Minibinder design against an ArsR-type protein

The target is an HTH arsR-type domain-containing protein from Sphingomonadaceae.

Target sequence: MNALQVMSALAQTSRFEAFRVLVDALPEGMASSDIAAAIDTTPNTMSAHLAILERAGLVSSEKIGRSVIYRAETSTAEGLSEFLAHACQRGRTARKRHPAA

Starting binder sequence: SSKSEAELLAELFEVLKKHNIILDELIREARKLGLSEKFIVKLYTKFDEKVEEIAKKYGLNAKKIEKELEKVIEEIKEEIKEAA

In silico complex, binder last:
């Protein structure tokens, strides 16, 4: 996992929302035009965002007939989430281990 | 350094989030100025490619990444002015 690339991909509002919509659409996935409509963005902008998400490993695509169907790769996001959660837990645990003055 | 990779990545996420918010504001401005969707796609693509390039060069160095992202934002502001 390229954590920085994953973080950057999710750090933009439309990309974050597209990823969430695709998680909800599992296992079927969605075509780019349907994703764009769901989050109220233009088809061209959505295509650019999906390319960014795919480069980060957050989505995959498959050609089914004449359509390209996108699906969320939740393992990528879960890995980042667990990594960040452990960092937050270590911070809280470290504070609790030190005696209060 | 005593910071873990996770702590460094959390710090970097805040930097990335901050600059994406700034980019979205610039995109809104570009749309108000009547710049094309093709131009807006170029701005998103440029920012993403620059983030990847900067991250490869500086790893988890948040201060250097933030400085470089500020330069990218300034370049985008100038591109919008020139295109308008």
């Amino acid at each position: 996992m390229n954590a920085l690339q994953v973080m950057s991909a999710l750090a933009q509002t439309s990309r974050f929302e597209a990823f969430r919509v695709l998680v909800d659409a599992l296992p079927e996935g969605m075509a780019s035009s349907d994703i764009a409509a769901a989050i109220d963005t233009t088809p061209n902008t959505m295509s650019a965002h999906l390319a960014i998400l795919e480069r980060a490993g957050l989505v995959s695509s498959e050609k089914i007939g004449r359509s390209v169907i996108y699906r969320a790769e939740t393992s990528t996001a879960e890995g980042l989430s667990e990594f960040l959660a452990h960092a937050c837990q270590r911070g809280r645990t470290a504070r609790k281990r030190h005696p209060a003055a | 350094s005593s910071k873990s990779e996770a702590e460094l990545l959390a710090e970097l996420f805040e930097v990335l989030k901050k600059h994406n918010i700034i980019l979205d504001e610039l995109i809104r401005e570009a749309r108000k100025l009547g710049l094309s969707e093709k131009f807006i796609v170029k701005l998103y693509t440029k920012f993403d490619e620059k983030v990847e390039e900067i991250a490869k060069k500086y790893g988890l160095n948040a201060k250097k990444i933030e400085k470089e992202l500020e330069k990218v934002i300034e370049e985008i502001k100038e591109e919008i002015k020139e295109a308008a």

All structures and binding effects here are computed predictions that experiments would have to confirm.

The first mutant combines L9A and N20G in the binder's first helix and is expected to be a weaker binder than the starting design. Leu9 packs against the target's Met7, Phe83 and Leu84, which alanine only grazes. Glycine gives up Asn20's contacts with the target's Ala11 and Gln12, and also tends to destabilize helices. Either loss could be responsible, and neither mutation is kept.

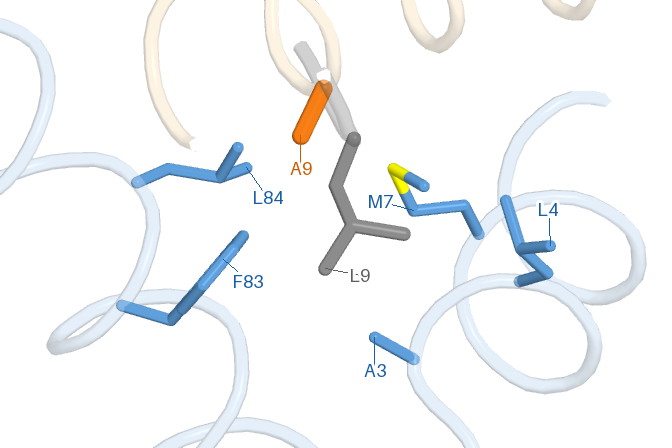
L9A beside target Met7, Phe83 and Leu84, with the old side chain in gray, the new one in orange and target residues in blue. These views use one predicted model apiece and draw its polar contacts as dashes; the discussion ignores those that don't recur across predictions.

With E37H and E49D, both in the second helix, the design is inferior by the score. Glu37 hydrogen-bonds to the target's Thr42 and Thr45, whereas histidine rests against Asn44 instead. Asp49 gains a salt bridge to target Arg55, and binder Glu5 gains one to Arg90, but these apparently do not compensate. The starting design stays.

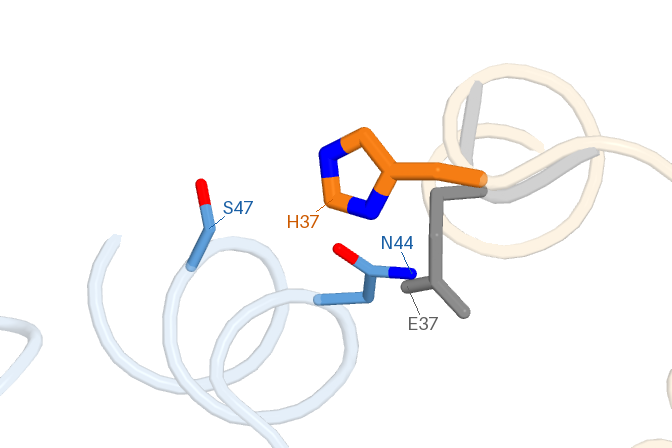
E37H near target Asn44 and Ser47, with the old binder laid onto the new pose.

Pairing L12V with Y44S is expected to hurt badly. The binder's Leu12 lies against target Leu4, and its Tyr44 against target Thr45 and His49. With both side chains shortened, the mutant cannot be placed reliably on the target. Lost packing on both helices is a plausible cause, and the pair is dropped.

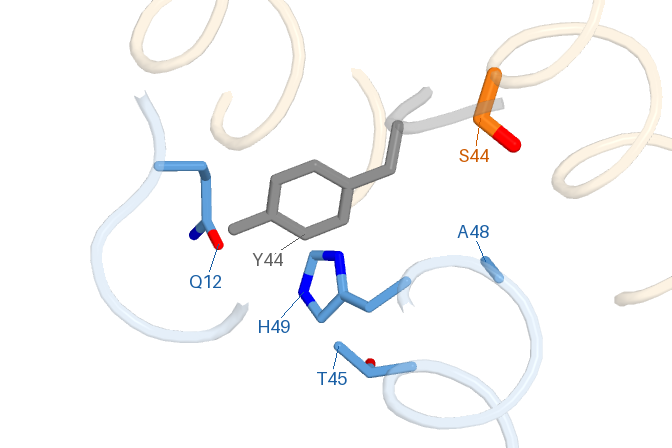
Y44S with target Gln12, Thr45, Ala48 and His49.

V41Q and V51N together leave the score essentially unchanged. In the second helix, Gln41 packs against target Ala48 where valine met Asn44, and Asn51 turns a faint contact with target Ser8 into a hydrogen bond. The extra polar contact may only repay the cost of shedding water. Neither mutation is adopted.

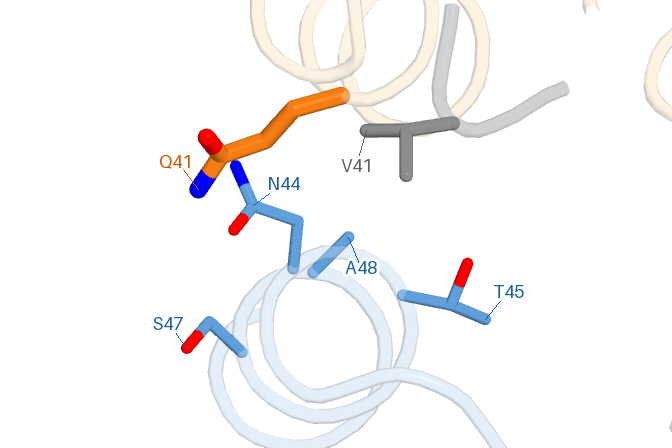
V41Q with target Asn44, Thr45, Ser47 and Ala48.

The mutant carrying T45Q and V51T, again in the second helix, is superior by the score and becomes the best design so far. The mutated positions offer little explanation: Gln45 loses threonine's faint contact with target Ala48, and Thr51 only brushes Ser8, as valine did. Elsewhere, binder Glu5 gains packing against target Ala87 and a salt bridge to Arg90, but these also appear with E37H and E49D, so they cannot be the whole story.

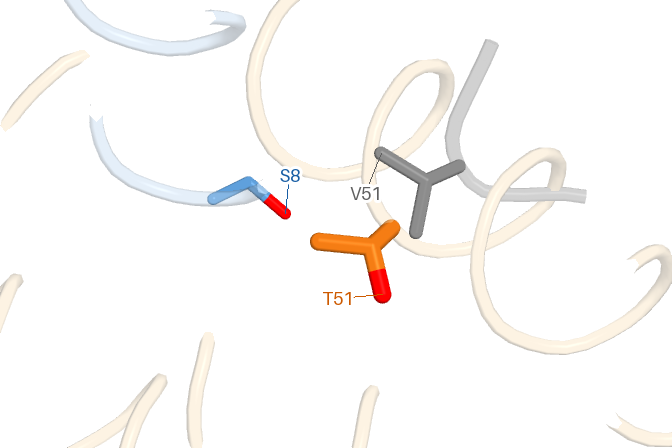
V51T next to target Ser8.

Adding E7V and E37L to that design is expected to give a much weaker binder. Position 7, in the first helix, has no lasting contact with the target either way. Leu37 retains the packing against target Asn44 but cannot make glutamate's hydrogen bonds to Thr42 and Thr45. A hydrophobic side chain may suit this polar patch poorly, although valine's low helix propensity could also contribute. Both are discarded.

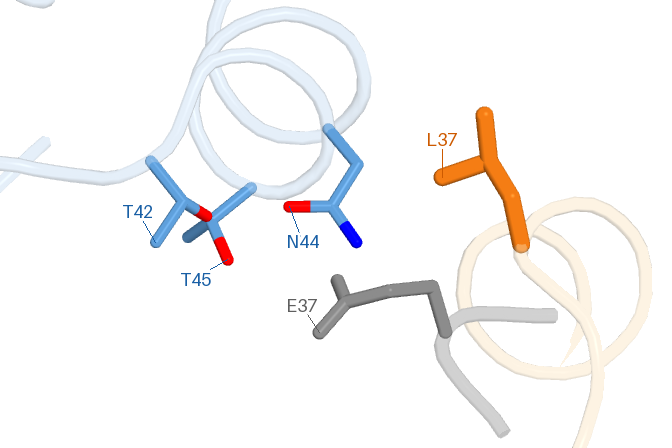
E37L with target Thr42, Asn44 and Thr45.

E5M with R31M is expected to hurt. These mutations remove two charges from the first helix. Met5 still lies against target Ala87 but forms no salt bridge to Arg90, and Met31 lacks the hydrogen bond that Arg31 now makes to target Thr45. A new hydrogen bond from binder Glu37 to target Asn44 does not seem to offset this, and the mutant is set aside.

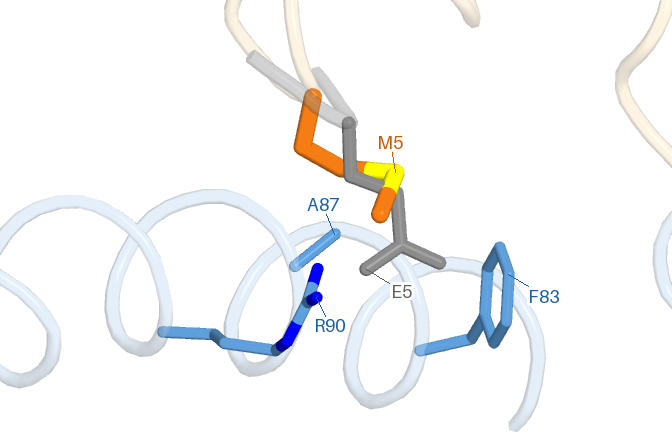
E5M with target Phe83, Ala87 and Arg90.

S2N and E52T yield what is expected to be a stronger binder, and both are carried forward. Position 2, in the N-terminal loop, makes no persistent target contact. In the second helix, Thr52 trades glutamate's salt bridge to target Arg55 for only a marginal contact. This does not explain the gain, though it suggests that the salt bridge is dispensable.

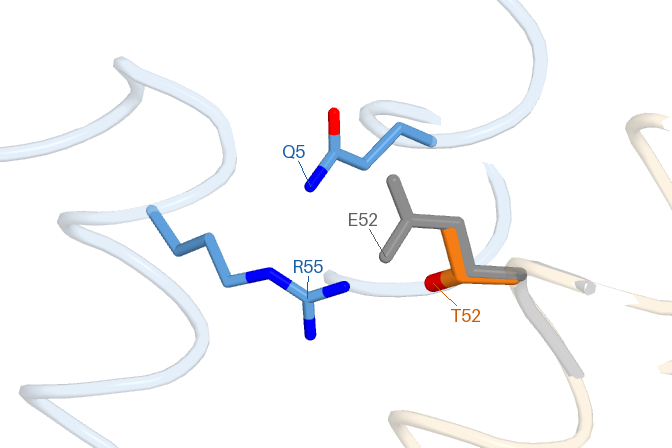
E52T with target Gln5 and Arg55.

Against the best design so far, the L16K and N20S mutant is far inferior by the score. In the first helix, Leu16 packs against target Ser8, and Asn20 against Ala11 and Gln12. After the mutations, no dependable binding arrangement is predicted. Burying a lysine's charge may be costly, and serine may be too short to fill its place. Neither is retained.

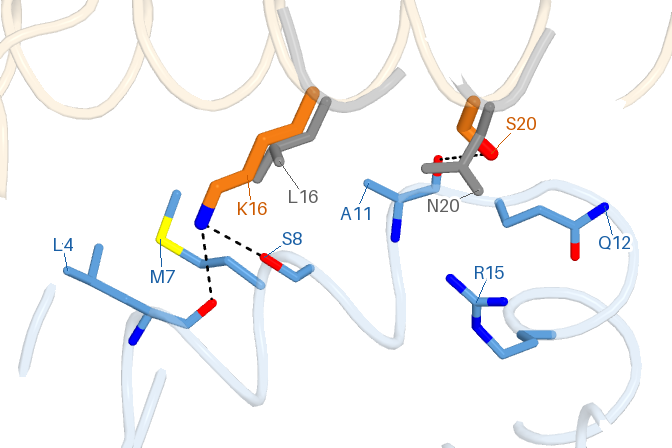
L16K and N20S with target Leu4, Met7, Ser8, Ala11, Gln12 and Arg15.

L9M plus K77E makes no appreciable difference to the score. Met9 preserves leucine's packing against target Met7 and Phe83 and also reaches Leu84, while position 77, in the third helix, has no stable target contact. Taken with the L9A mutant, this suggests that position 9 needs hydrophobic bulk more than one exact shape. The best design so far is unchanged.

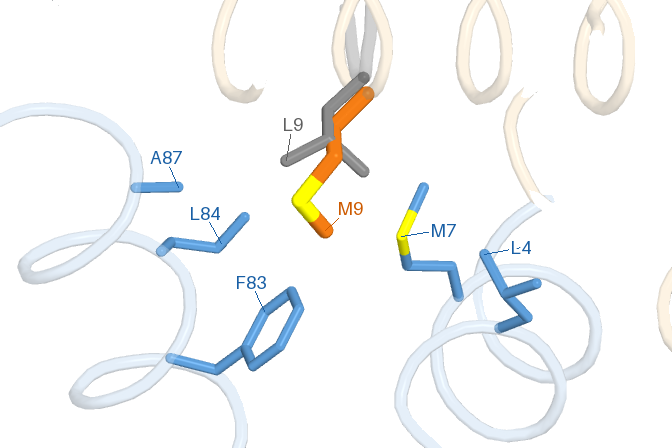
L9M with target Leu4, Met7, Phe83, Leu84 and Ala87.

Introducing I27V and A55L is expected to help, and this mutant becomes the best design so far. Position 27, in the first helix, holds no contact with the target before or after. Leu55, in the second helix, packs against target Leu4 as alanine did, but offers more nonpolar surface, and the binder's loop residue Leu60 now joins it. A fuller hydrophobic cluster around Leu4 is the likely benefit.

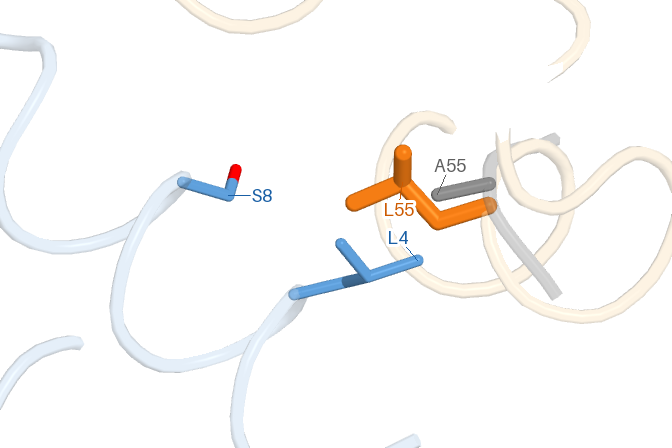
A55L with target Leu4 and Ser8.

The F13W and N20M mutant scores about level with the best design so far. Trp13 keeps phenylalanine's contacts with target Met7 and Ala11 and adds Leu10, while Met20 covers Ala11 and Gln12 as asparagine did. Along the same helix, binder Leu16 gains contact with Met7 and Lys17 loses contact with Ala11. This face seems to accept larger side chains without rewarding them, and the pair is not taken up.

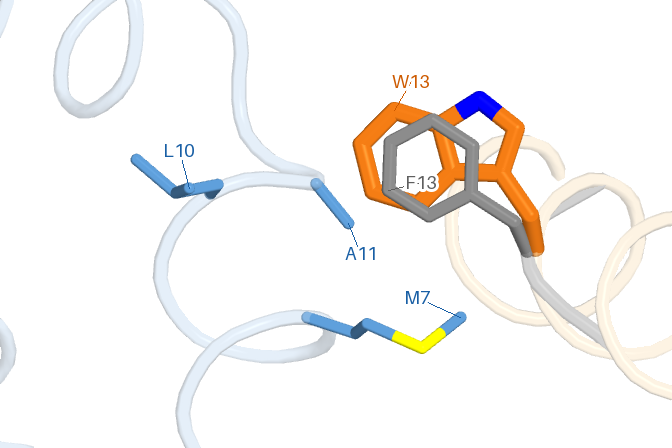
F13W with target Met7, Leu10 and Ala11.

T52E and L55A restore two starting residues, and the result is expected to be a weaker binder. In the best design so far, Thr52 now packs against and hydrogen-bonds to target Arg55, and glutamate replaces this with a salt bridge. Binder Ala55 still touches target Leu4, but Leu60 no longer does. Either reversion could account for the decline, and Thr52 and Leu55 stay.

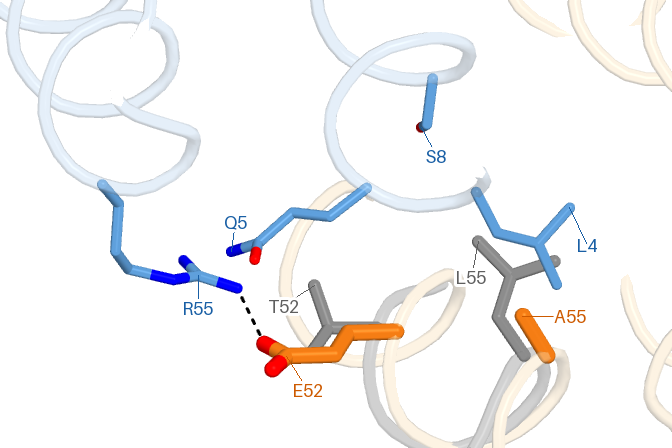
T52E and L55A with target Leu4, Gln5, Ser8 and Arg55.

For R31F with E37Q, the expected effect is neutral. Phe31 loses arginine's hydrogen bond to target Thr45. Gln37 still packs against Asn44 but gives up glutamate's contacts with Thr42 and Thr45. These hydrogen bonds therefore look nonessential, so their loss alone is unlikely to explain the earlier mutants at positions 31 and 37. Glutamine's similarity to glutamate in shape and polarity may be what counts. Arg31 and Glu37 remain.

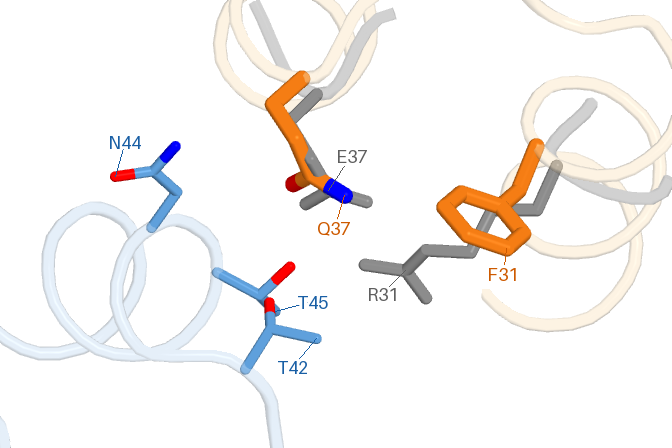
E37Q and R31F with target Thr42, Asn44 and Thr45.

Combining I54L with L55A proves inferior by the score. Position 54, in the second helix, makes no sustained target contact with either residue, and Ala55 again offers target Leu4 a smaller side chain. Both mutants that restore this alanine fare worse, which supports leucine here, although it is never changed alone. The pair is rejected.

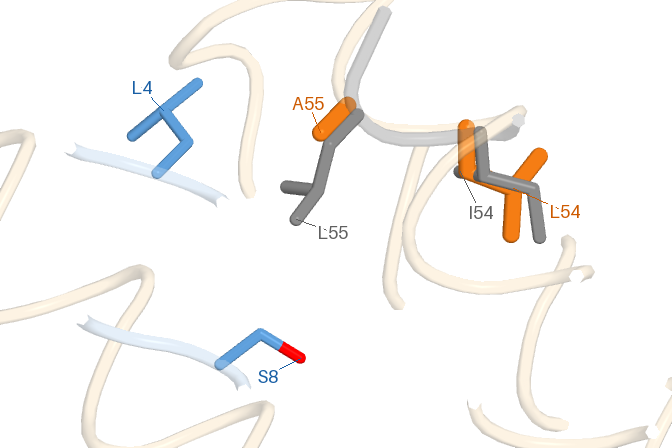
L55A and I54L with target Leu4 and Ser8.

F13Y together with Y44R is expected to hurt, and is not kept. Tyr13 holds the same contacts with target Met7 and Ala11 as phenylalanine. Binder Arg44 still meets target His49 but loses tyrosine's packing against Thr45, and binder Glu37 loses its hydrogen bond to Thr42. A flexible, charged chain probably fills this site less well than a flat ring, though the added hydroxyl at position 13 may also carry a cost.

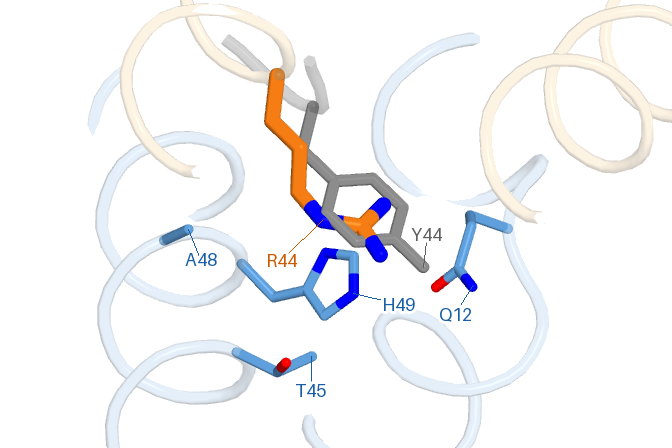
Y44R with target Gln12, Thr45, Ala48 and His49.

The best design overall carries S2N, I27V, T45Q, V51T, E52T and A55L. It is far superior to the start by the score, and its interface is predicted with confidence.

Final binder sequence: SNKSEAELLAELFEVLKKHNIILDELVREARKLGLSEKFIVKLYQKFDEKTTEILKKYGLNAKKIEKELEKVIEEIKEEIKEAA

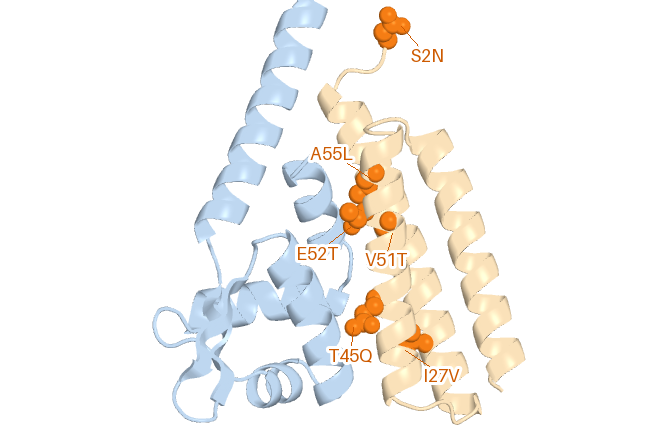
The final complex, with the target in pale blue, the binder in pale orange and side chains that differ from the start as orange spheres.

For this target, the predictions favor broad packing by the binder's first two helices, with the caveat that every mutation was tried as part of a pair. On the first helix, they favor leucine or methionine at position 9 against target Met7 and Phe83, phenylalanine or tryptophan at 13 against Met7 and Ala11, leucine at 16 against Ser8, and asparagine or methionine at 20 against Ala11 and Gln12. On the second, they favor tyrosine at 44 against target Thr45 and His49, and leucine at 55, which joins binder Leu60 around target Leu4.

At the polar sites, the favored binder residues are glutamate at 5 facing target Arg90, glutamate or glutamine at 37 near Asn44, and threonine at 52 beside Arg55. Binder Asp24 and Asp48 also pair with target Gln12 and Arg55, respectively, but are untested. The predictions argue against shrinking the packing residues at 9, 12, 20, 44 and 55, placing positive charge at 16 or 44, or putting leucine or histidine at 37. An added hydrogen bond or salt bridge is not, by itself, a reliable sign of stronger predicted binding.